# Side-chain changes in a minibinder against a Campylobacterota protein-tyrosine-phosphatase

The target is a protein-tyrosine-phosphatase from Campylobacterota.

Target sequence: MKRILFVCFANICRSPLAEGIARKLAKESNHNVIIDSAGTHGTHERELPCNSSVKIAALHDVDISQIRARQVKVTDIDNFDYVVVMDTNNKKKLEDLGFEDIYLMGEFGGYAGKNVPDPYVLNDFDDDIKEIYDVYTMIDTCVKDFIKKVSSGSI

Starting binder sequence: MSKKEKFKRELKKEFKKFMASFHEEGFGAIEKLFGAEDPEAENEAFKFLFKIIEELKKEFKALV

Modelled complex:
């Protein structure tokens, strides 16, 4: 049974989307995987996800509304087989904490290693759905490719 | 579209540009000042930055 951890800065906007999408995909394909998410920083510990992330996920029948933010722990190194981060700043922070073999989300889905943009500042305005839609689309595409590669054993 | 609606749209666009710059510069400053040397202080500084960002968003939404 593979254990997957998705990581962004605060665990409220990006990594909860990745967790929700991956959980839905695993359920639909009957894959037995453990999926969790966390943040490099504990700025939003125990908080619910960004409203825009909850809304965009719900439009795709992905429920992230109950995910509670948490900071990564050193014990996560031993508890997860795959650690996937949203951007290069997340990667550097986890490397400083002793994590190894860290994947960038943008390595997958044909995004050529691009960072997943942080939607925190660019969303939360009532009619500004486009920015979060683009973030959701990127994460969705990358997670689908990642899960496929894990399942096939190519990574 | 009314003049008021056009003004609100342009103001929102400029405010988003400002907020993106403010967020990026704030992150850089906090990482430079605290880094890995004091992770508790770094987390508290980021909490303050996020609080300021939320207050600015709230005030802007009340304006438009």
């Amino acid at each position: 049974m593979k254990r997957i951890l998705f990581v962004c800065f605060a665990n409220i906007c990006r990594s909860p989307l990745a967790e929700g999408i991956a959980r839905k995909l695993a359920k639909e394909s009957n894959h037995n995987v453990i999926i969790d998410s966390a943040g490099t920083h504990g700025t939003h510990e125990r908080e619910l996800p960004c409203n825009s992330s909850v809304k965009i996920a719900a439009l795709h029948d992905v429920d992230i509304s109950q995910i509670r933010a948490r900071q990564v722990k050193v014990t996560d190194i031993d508890n997860f087989d795959y650690v996937v981060v949203m951007d290069t700043n997340n990667k550097k922070k986890l490397e400083d904490l002793g994590f190894e073999d860290i994947y960038l989300m943008g390595e997958f889905g044909g995004y050529a290693g691009k960072n997943v943009p942080d939607p925190y500042v660019l969303n939360d305005f009532d009619d500004d759905i486009k920015e979060i839609y683009d973030v959701y689309t990127m994460i969705d595409t990358c997670v689908k490719d990642f899960i496929k590669k894990v399942s096939s054993g190519s990574i | 579209m009314s003049k008021k609606e056009k003004f609100k749209r342009e103001l929102k666009k400029e405010f988003k540009k400002f907020m993106a710059s403010f967020h990026e510069e704030g992150f850089g400053a906090i990482e430079k000042l605290f880094g890995a040397e004091d992770p508790e202080a770094e987390n508290e500084a980021f909490k303050f930055l996020f609080k300021i960002i939320e207050e600015l968003k709230k005030e802007f939404k009340a304006l438009v």

All structures and binding effects described here are computed rather than measured.

## Trial 1: His23→Phe

His23→Phe, in the binder's first helix, is expected to help and becomes part of the baseline. Both rings rest against target Val121, but phenylalanine is nonpolar and probably suits the valine better. Binder Lys57 also trades a salt bridge with target Asp124 for contacts with Phe125 and the Asn123 backbone.

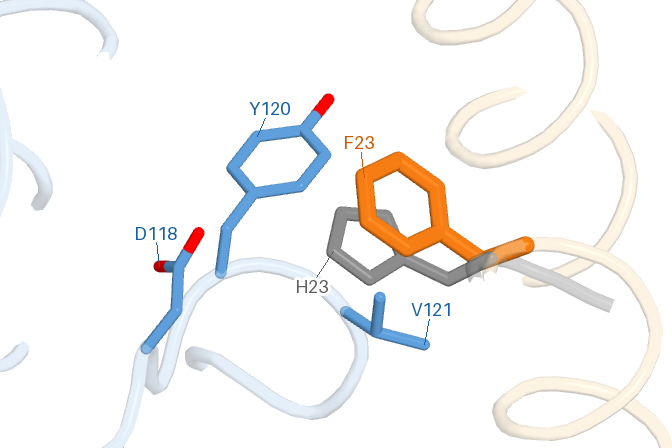
His23→Phe, with the old side chain in gray, the new one in orange, and target Asp118, Tyr120 and Val121 in blue. Each close-up shows one of several predicted models, with close polar atoms joined by dashes; the text goes by what most predictions agree on, which may be fewer bonds.

## Trial 2: Met19→Leu

Met19→Leu leaves the ranking about level, so the baseline keeps methionine. This first-helix residue only grazes target Val121 and Leu122, whereas leucine settles against Val121, to no evident advantage.

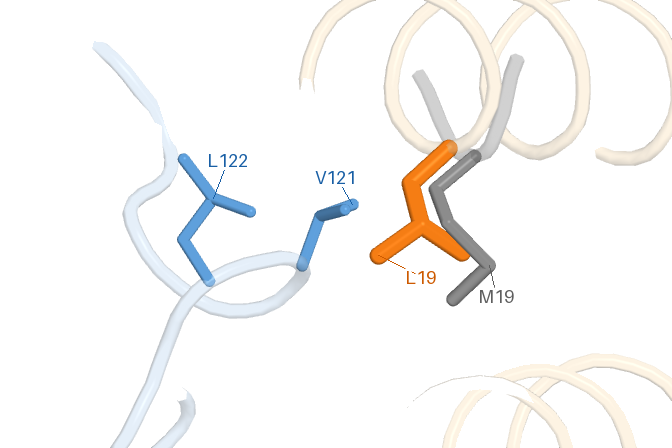
Met19→Leu beside target Val121 and Leu122.

## Trial 3: Lys57→Gln

Lys57→Gln, in the second helix, ranks far lower. Lysine hydrogen-bonds to the target backbone at Tyr120, Val121 and Asn123 while lying against Val121 and Phe125. Glutamine retains only the Phe125 contact, suggesting that a shorter, neutral side chain cannot engage this cluster of carbonyls.

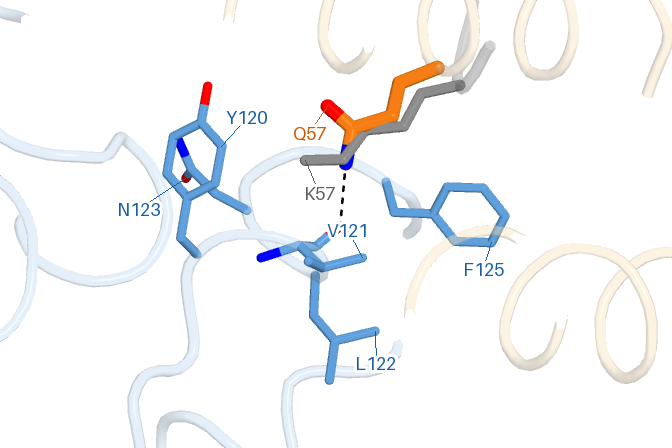
Lys57→Gln with target Tyr120, Val121, Asn123 and Phe125.

## Trial 4: Phe23→Leu + Phe50→Asn

Together, Phe23→Leu + Phe50→Asn are expected to hurt greatly. In the baseline, binder Phe23 meets target Val121, and Phe50 on the second helix sits among target Phe9, Thr43, His44 and Tyr120. The variant cannot be placed reliably on the target. Lost aromatic packing is a plausible cause, but this trial does not separate the two changes.

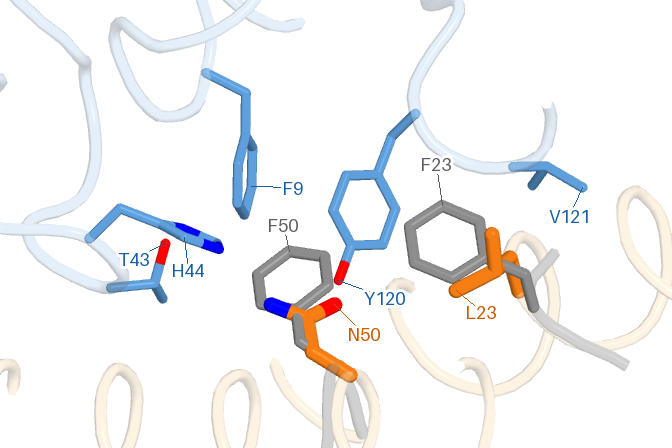
Phe23→Leu + Phe50→Asn with target Phe9, Thr43, His44, Tyr120 and Val121.

## Trial 5: Glu42→Tyr + Phe46→Tyr

With Glu42→Tyr + Phe46→Tyr, both in the second helix, the design ranks far lower. Binder Tyr42 keeps the hydrogen bond to target His41 but forfeits the salt bridge to Lys93. Binder Tyr46 still touches target Phe9 and His41 but leaves Thr43, and binder Phe27 shifts from target Phe9 to Val121. The lost charge or the added bulk could be responsible.

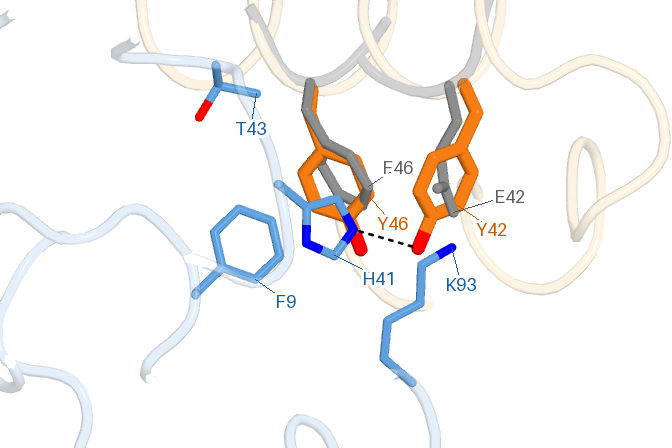
Glu42→Tyr + Phe46→Tyr near target Phe9, His41, Thr43 and Lys93.

## Trial 6: Phe46→Tyr + Phe60→Ile

Phe46→Tyr + Phe60→Ile makes little difference to the ranking and is not carried forward. Tyrosine preserves the packing against target Phe9, His41 and Thr43, and isoleucine, late in the second helix, preserves that against target Phe125. Since Tyr46 is tolerated here, the previous loss more likely reflects Glu42→Tyr or that particular pairing.

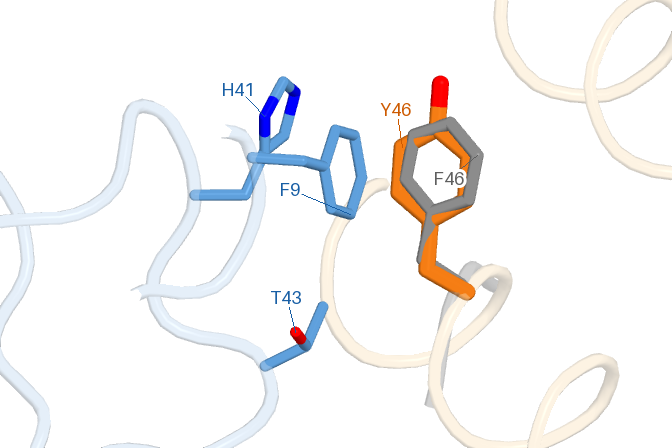
Phe46→Tyr beside target Phe9, His41 and Thr43.

## Trial 7: Phe23→Leu

On its own, Phe23→Leu ranks about the same as the baseline, which retains Phe23. Where the ring presses against target Val121, leucine only brushes Val121 and Tyr120. New contacts from binder Lys16 to target Glu131 and binder Met19 to target Phe125 may compensate. This points to Phe50→Asn as the main liability in trial 4.

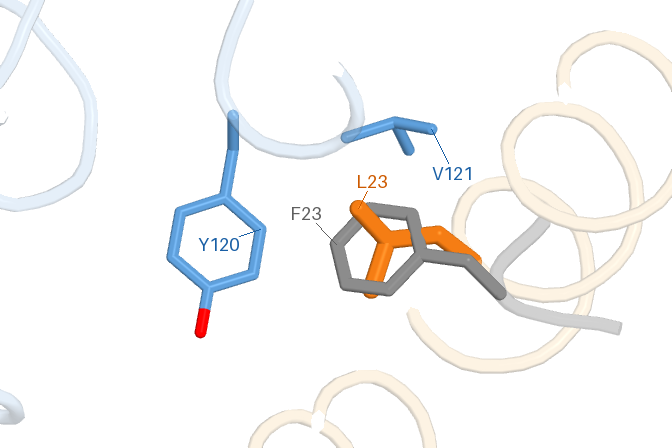
Phe23→Leu next to target Tyr120 and Val121.

## Trial 8: Glu54→Arg

Glu54→Arg, in the second helix, is expected to hurt. Glutamate forms a hydrogen bond with target Tyr120, while arginine makes only glancing contact with Tyr120 and His44. The site appears to favor a hydrogen-bond acceptor, which the arginine side chain lacks.

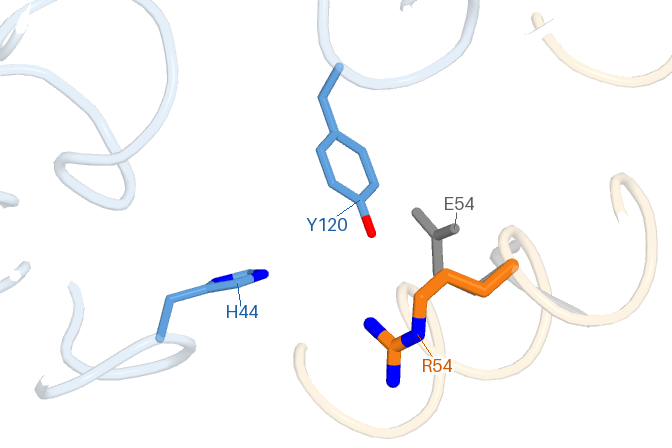
Glu54→Arg with target His44 and Tyr120.

## Trial 9: Lys61→Tyr

The design ranks lower with Lys61→Tyr, near the binder's C terminus. Both residues hydrogen-bond to the backbone of target Asp124 and lie against Phe125, and tyrosine adds a bond to the Phe125 backbone. These contacts do not explain the drop, although a positive charge may suit this acidic target loop.

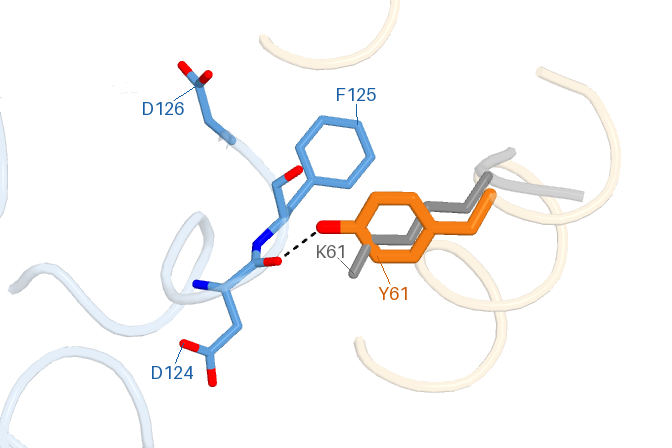
Lys61→Tyr alongside target Asp124, Phe125 and Asp126.

## Trial 10: Lys57→Tyr

Lys57→Tyr is expected to hurt severely. No dependable model of the complex emerges, so the new contacts are unknown. As with glutamine, the likely cost is the loss of the lysine ammonium group and its hydrogen bonds to the target backbone.

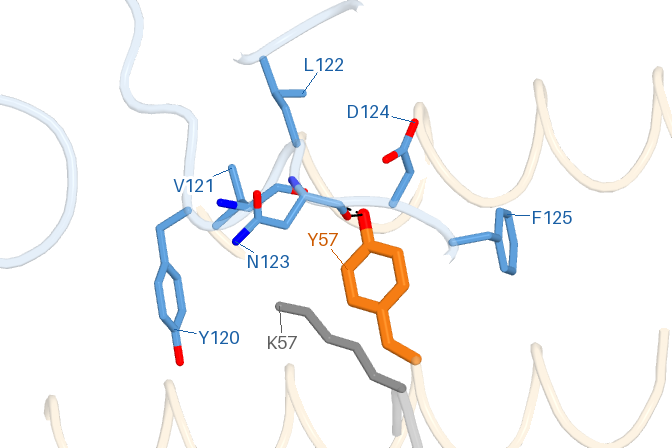
Lys57→Tyr beside the target stretch from Tyr120 to Phe125.

## Trial 11: Phe27→Lys

Phe27→Lys, in the first helix, ranks higher and joins the baseline. Lysine maintains the ring's packing against target Phe9 and adds a salt bridge to Asp118. That pairing seems to outweigh two new like-charge approaches, binder Lys27 to target Arg14 and binder Glu24 to target Asp118.

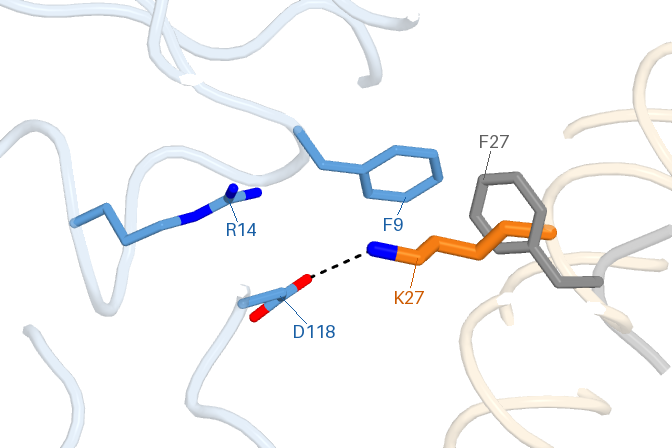
Phe27→Lys among target Phe9, Arg14 and Asp118.

## Trial 12: Glu24→Tyr

Glu24→Tyr ranks far below the new baseline. The first-helix glutamate lies near the like charge of target Asp118, and tyrosine finds no consistent partner on the target. Removing an apparent repulsion would ordinarily be favorable, so the contacts leave this result unexplained.

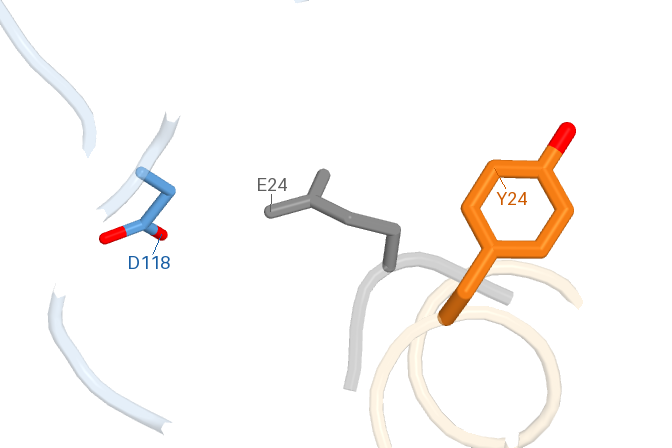
Glu24→Tyr near target Asp118.

## Trial 13: Phe50→Gly

Phe50→Gly is expected to hurt. Packing against target Phe9, Thr43, His44 and Tyr120 dwindles to a faint contact with Tyr120, and binder Lys57 loses its hydrogen bond to that residue's backbone. Glycine probably leaves a gap and may also loosen the helix.

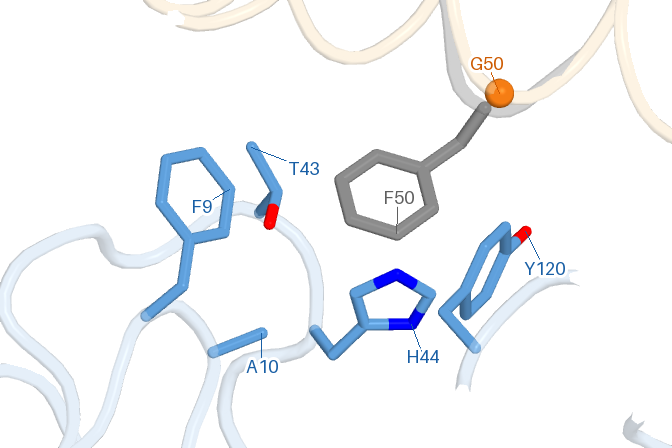
Phe50→Gly with target Phe9, Ala10, Thr43, His44 and Tyr120.

## Trial 14: Phe50→Leu

Phe50→Leu also ranks lower. Leucine reaches target His44 and Tyr120 but misses Phe9 and Thr43. Hydrophobicity alone thus appears insufficient, and spanning the site may take the breadth of a ring.

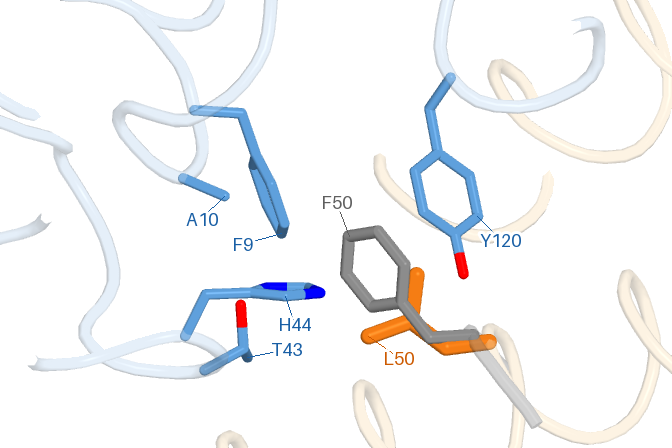
Phe50→Leu amid target Phe9, Ala10, Thr43, His44 and Tyr120.

## Trial 15: Glu31→Ser + Phe46→Asn

Glu31→Ser + Phe46→Asn is expected to help, and both changes enter the baseline. On the first helix, serine gives up glutamate's marginal contact with target Lys93. Asparagine stays against target Phe9 but releases His41 and Thr43, while binder Glu42 gains packing and a hydrogen bond with target His41. The smaller residue at position 46 may make room for Glu42, but neither change is tested alone.

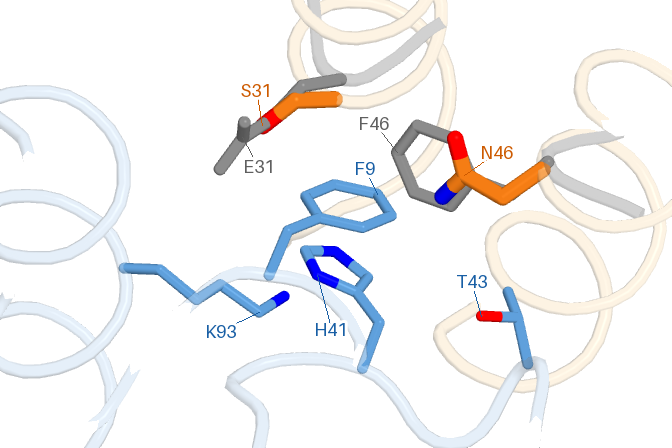
Glu31→Ser + Phe46→Asn with target Phe9, His41, Thr43 and Lys93.

## Trial 16: Glu54→Leu

With Glu54→Leu, the design ranks far lower. Leucine only skims target Tyr120 and cannot reproduce glutamate's hydrogen bond to it, and binder Lys16 loses its contacts with target Glu131. Together with the arginine result, this supports a need for an acceptor at position 54.

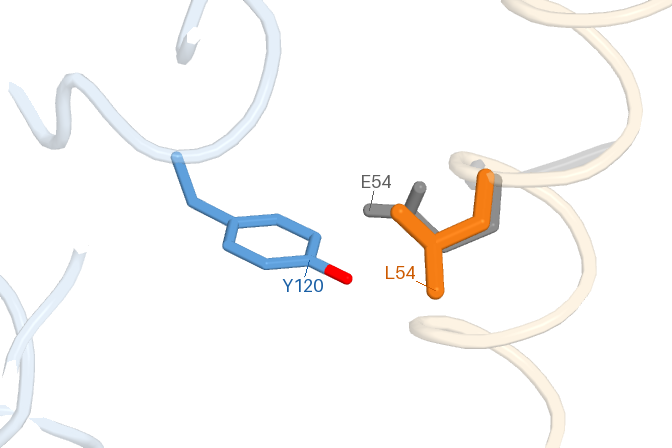
Glu54→Leu beside target Tyr120.

## Trial 17: Lys27→Tyr

Lys27→Tyr is expected to hurt greatly. Tyrosine rests against target Phe9 and Asn89, but the salt bridge to target Asp118 disappears, as does binder Phe23's contact with that aspartate. Both aromatic residues tried at position 27 rank below lysine, which suggests that the charge matters.

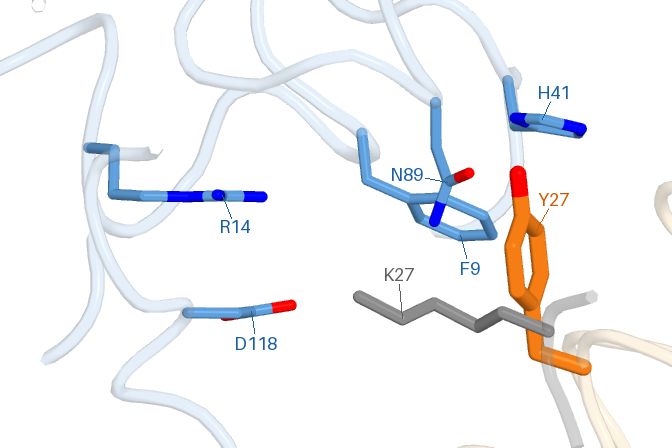
Lys27→Tyr with target Phe9, Arg14, His41, Asn89 and Asp118.

## His23→Phe + Phe27→Lys + Glu31→Ser + Phe46→Asn

The best design overall combines these four changes from trials 1, 11 and 15. It ranks far higher than the starting binder, and its interface is predicted with confidence.

Final binder sequence: MSKKEKFKRELKKEFKKFMASFFEEGKGAISKLFGAEDPEAENEANKFLFKIIEELKKEFKALV

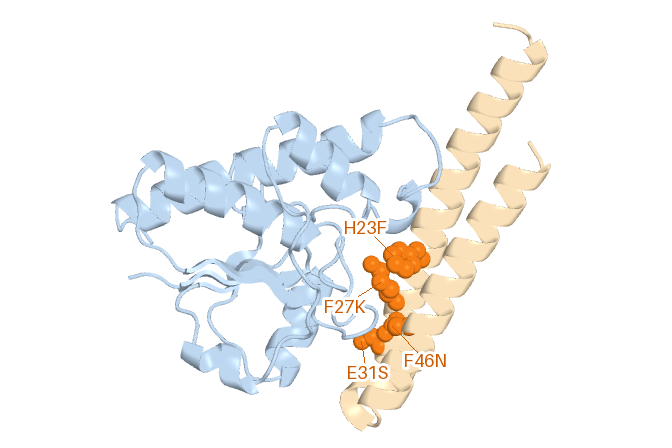
The whole final complex, with the target in pale blue, the binder in pale orange and the side chains that differ from the start as orange spheres.

On the binder's second helix, the predictions favor a broad nonpolar ring at position 50, spanning target Phe9, Thr43, His44 and Tyr120. They also favor glutamate at 54 to hydrogen-bond with target Tyr120, and lysines at 57 and 61 to engage the backbone from there to Asp124. Binder Glu42, paired with target His41 and Lys93, appears worth keeping, and Asn46 is favored together with Ser31.

On the first helix, they favor lysine at 27, which links target Phe9 and Asp118, and a nonpolar residue at 23 near target Val121, where phenylalanine and leucine rank alike. In the final model, binder Phe15, Met19 and Phe60 gather around target Phe125, while binder Lys12 and Lys16 form salt bridges with nearby target acids.

The predictions argue against shrinking binder Phe50, replacing Glu54 with a side chain that cannot accept a hydrogen bond, or removing the positive charge at 27, 57 or 61. They also disfavor tyrosine in place of binder Glu24, despite that glutamate's acidic neighbors on the target.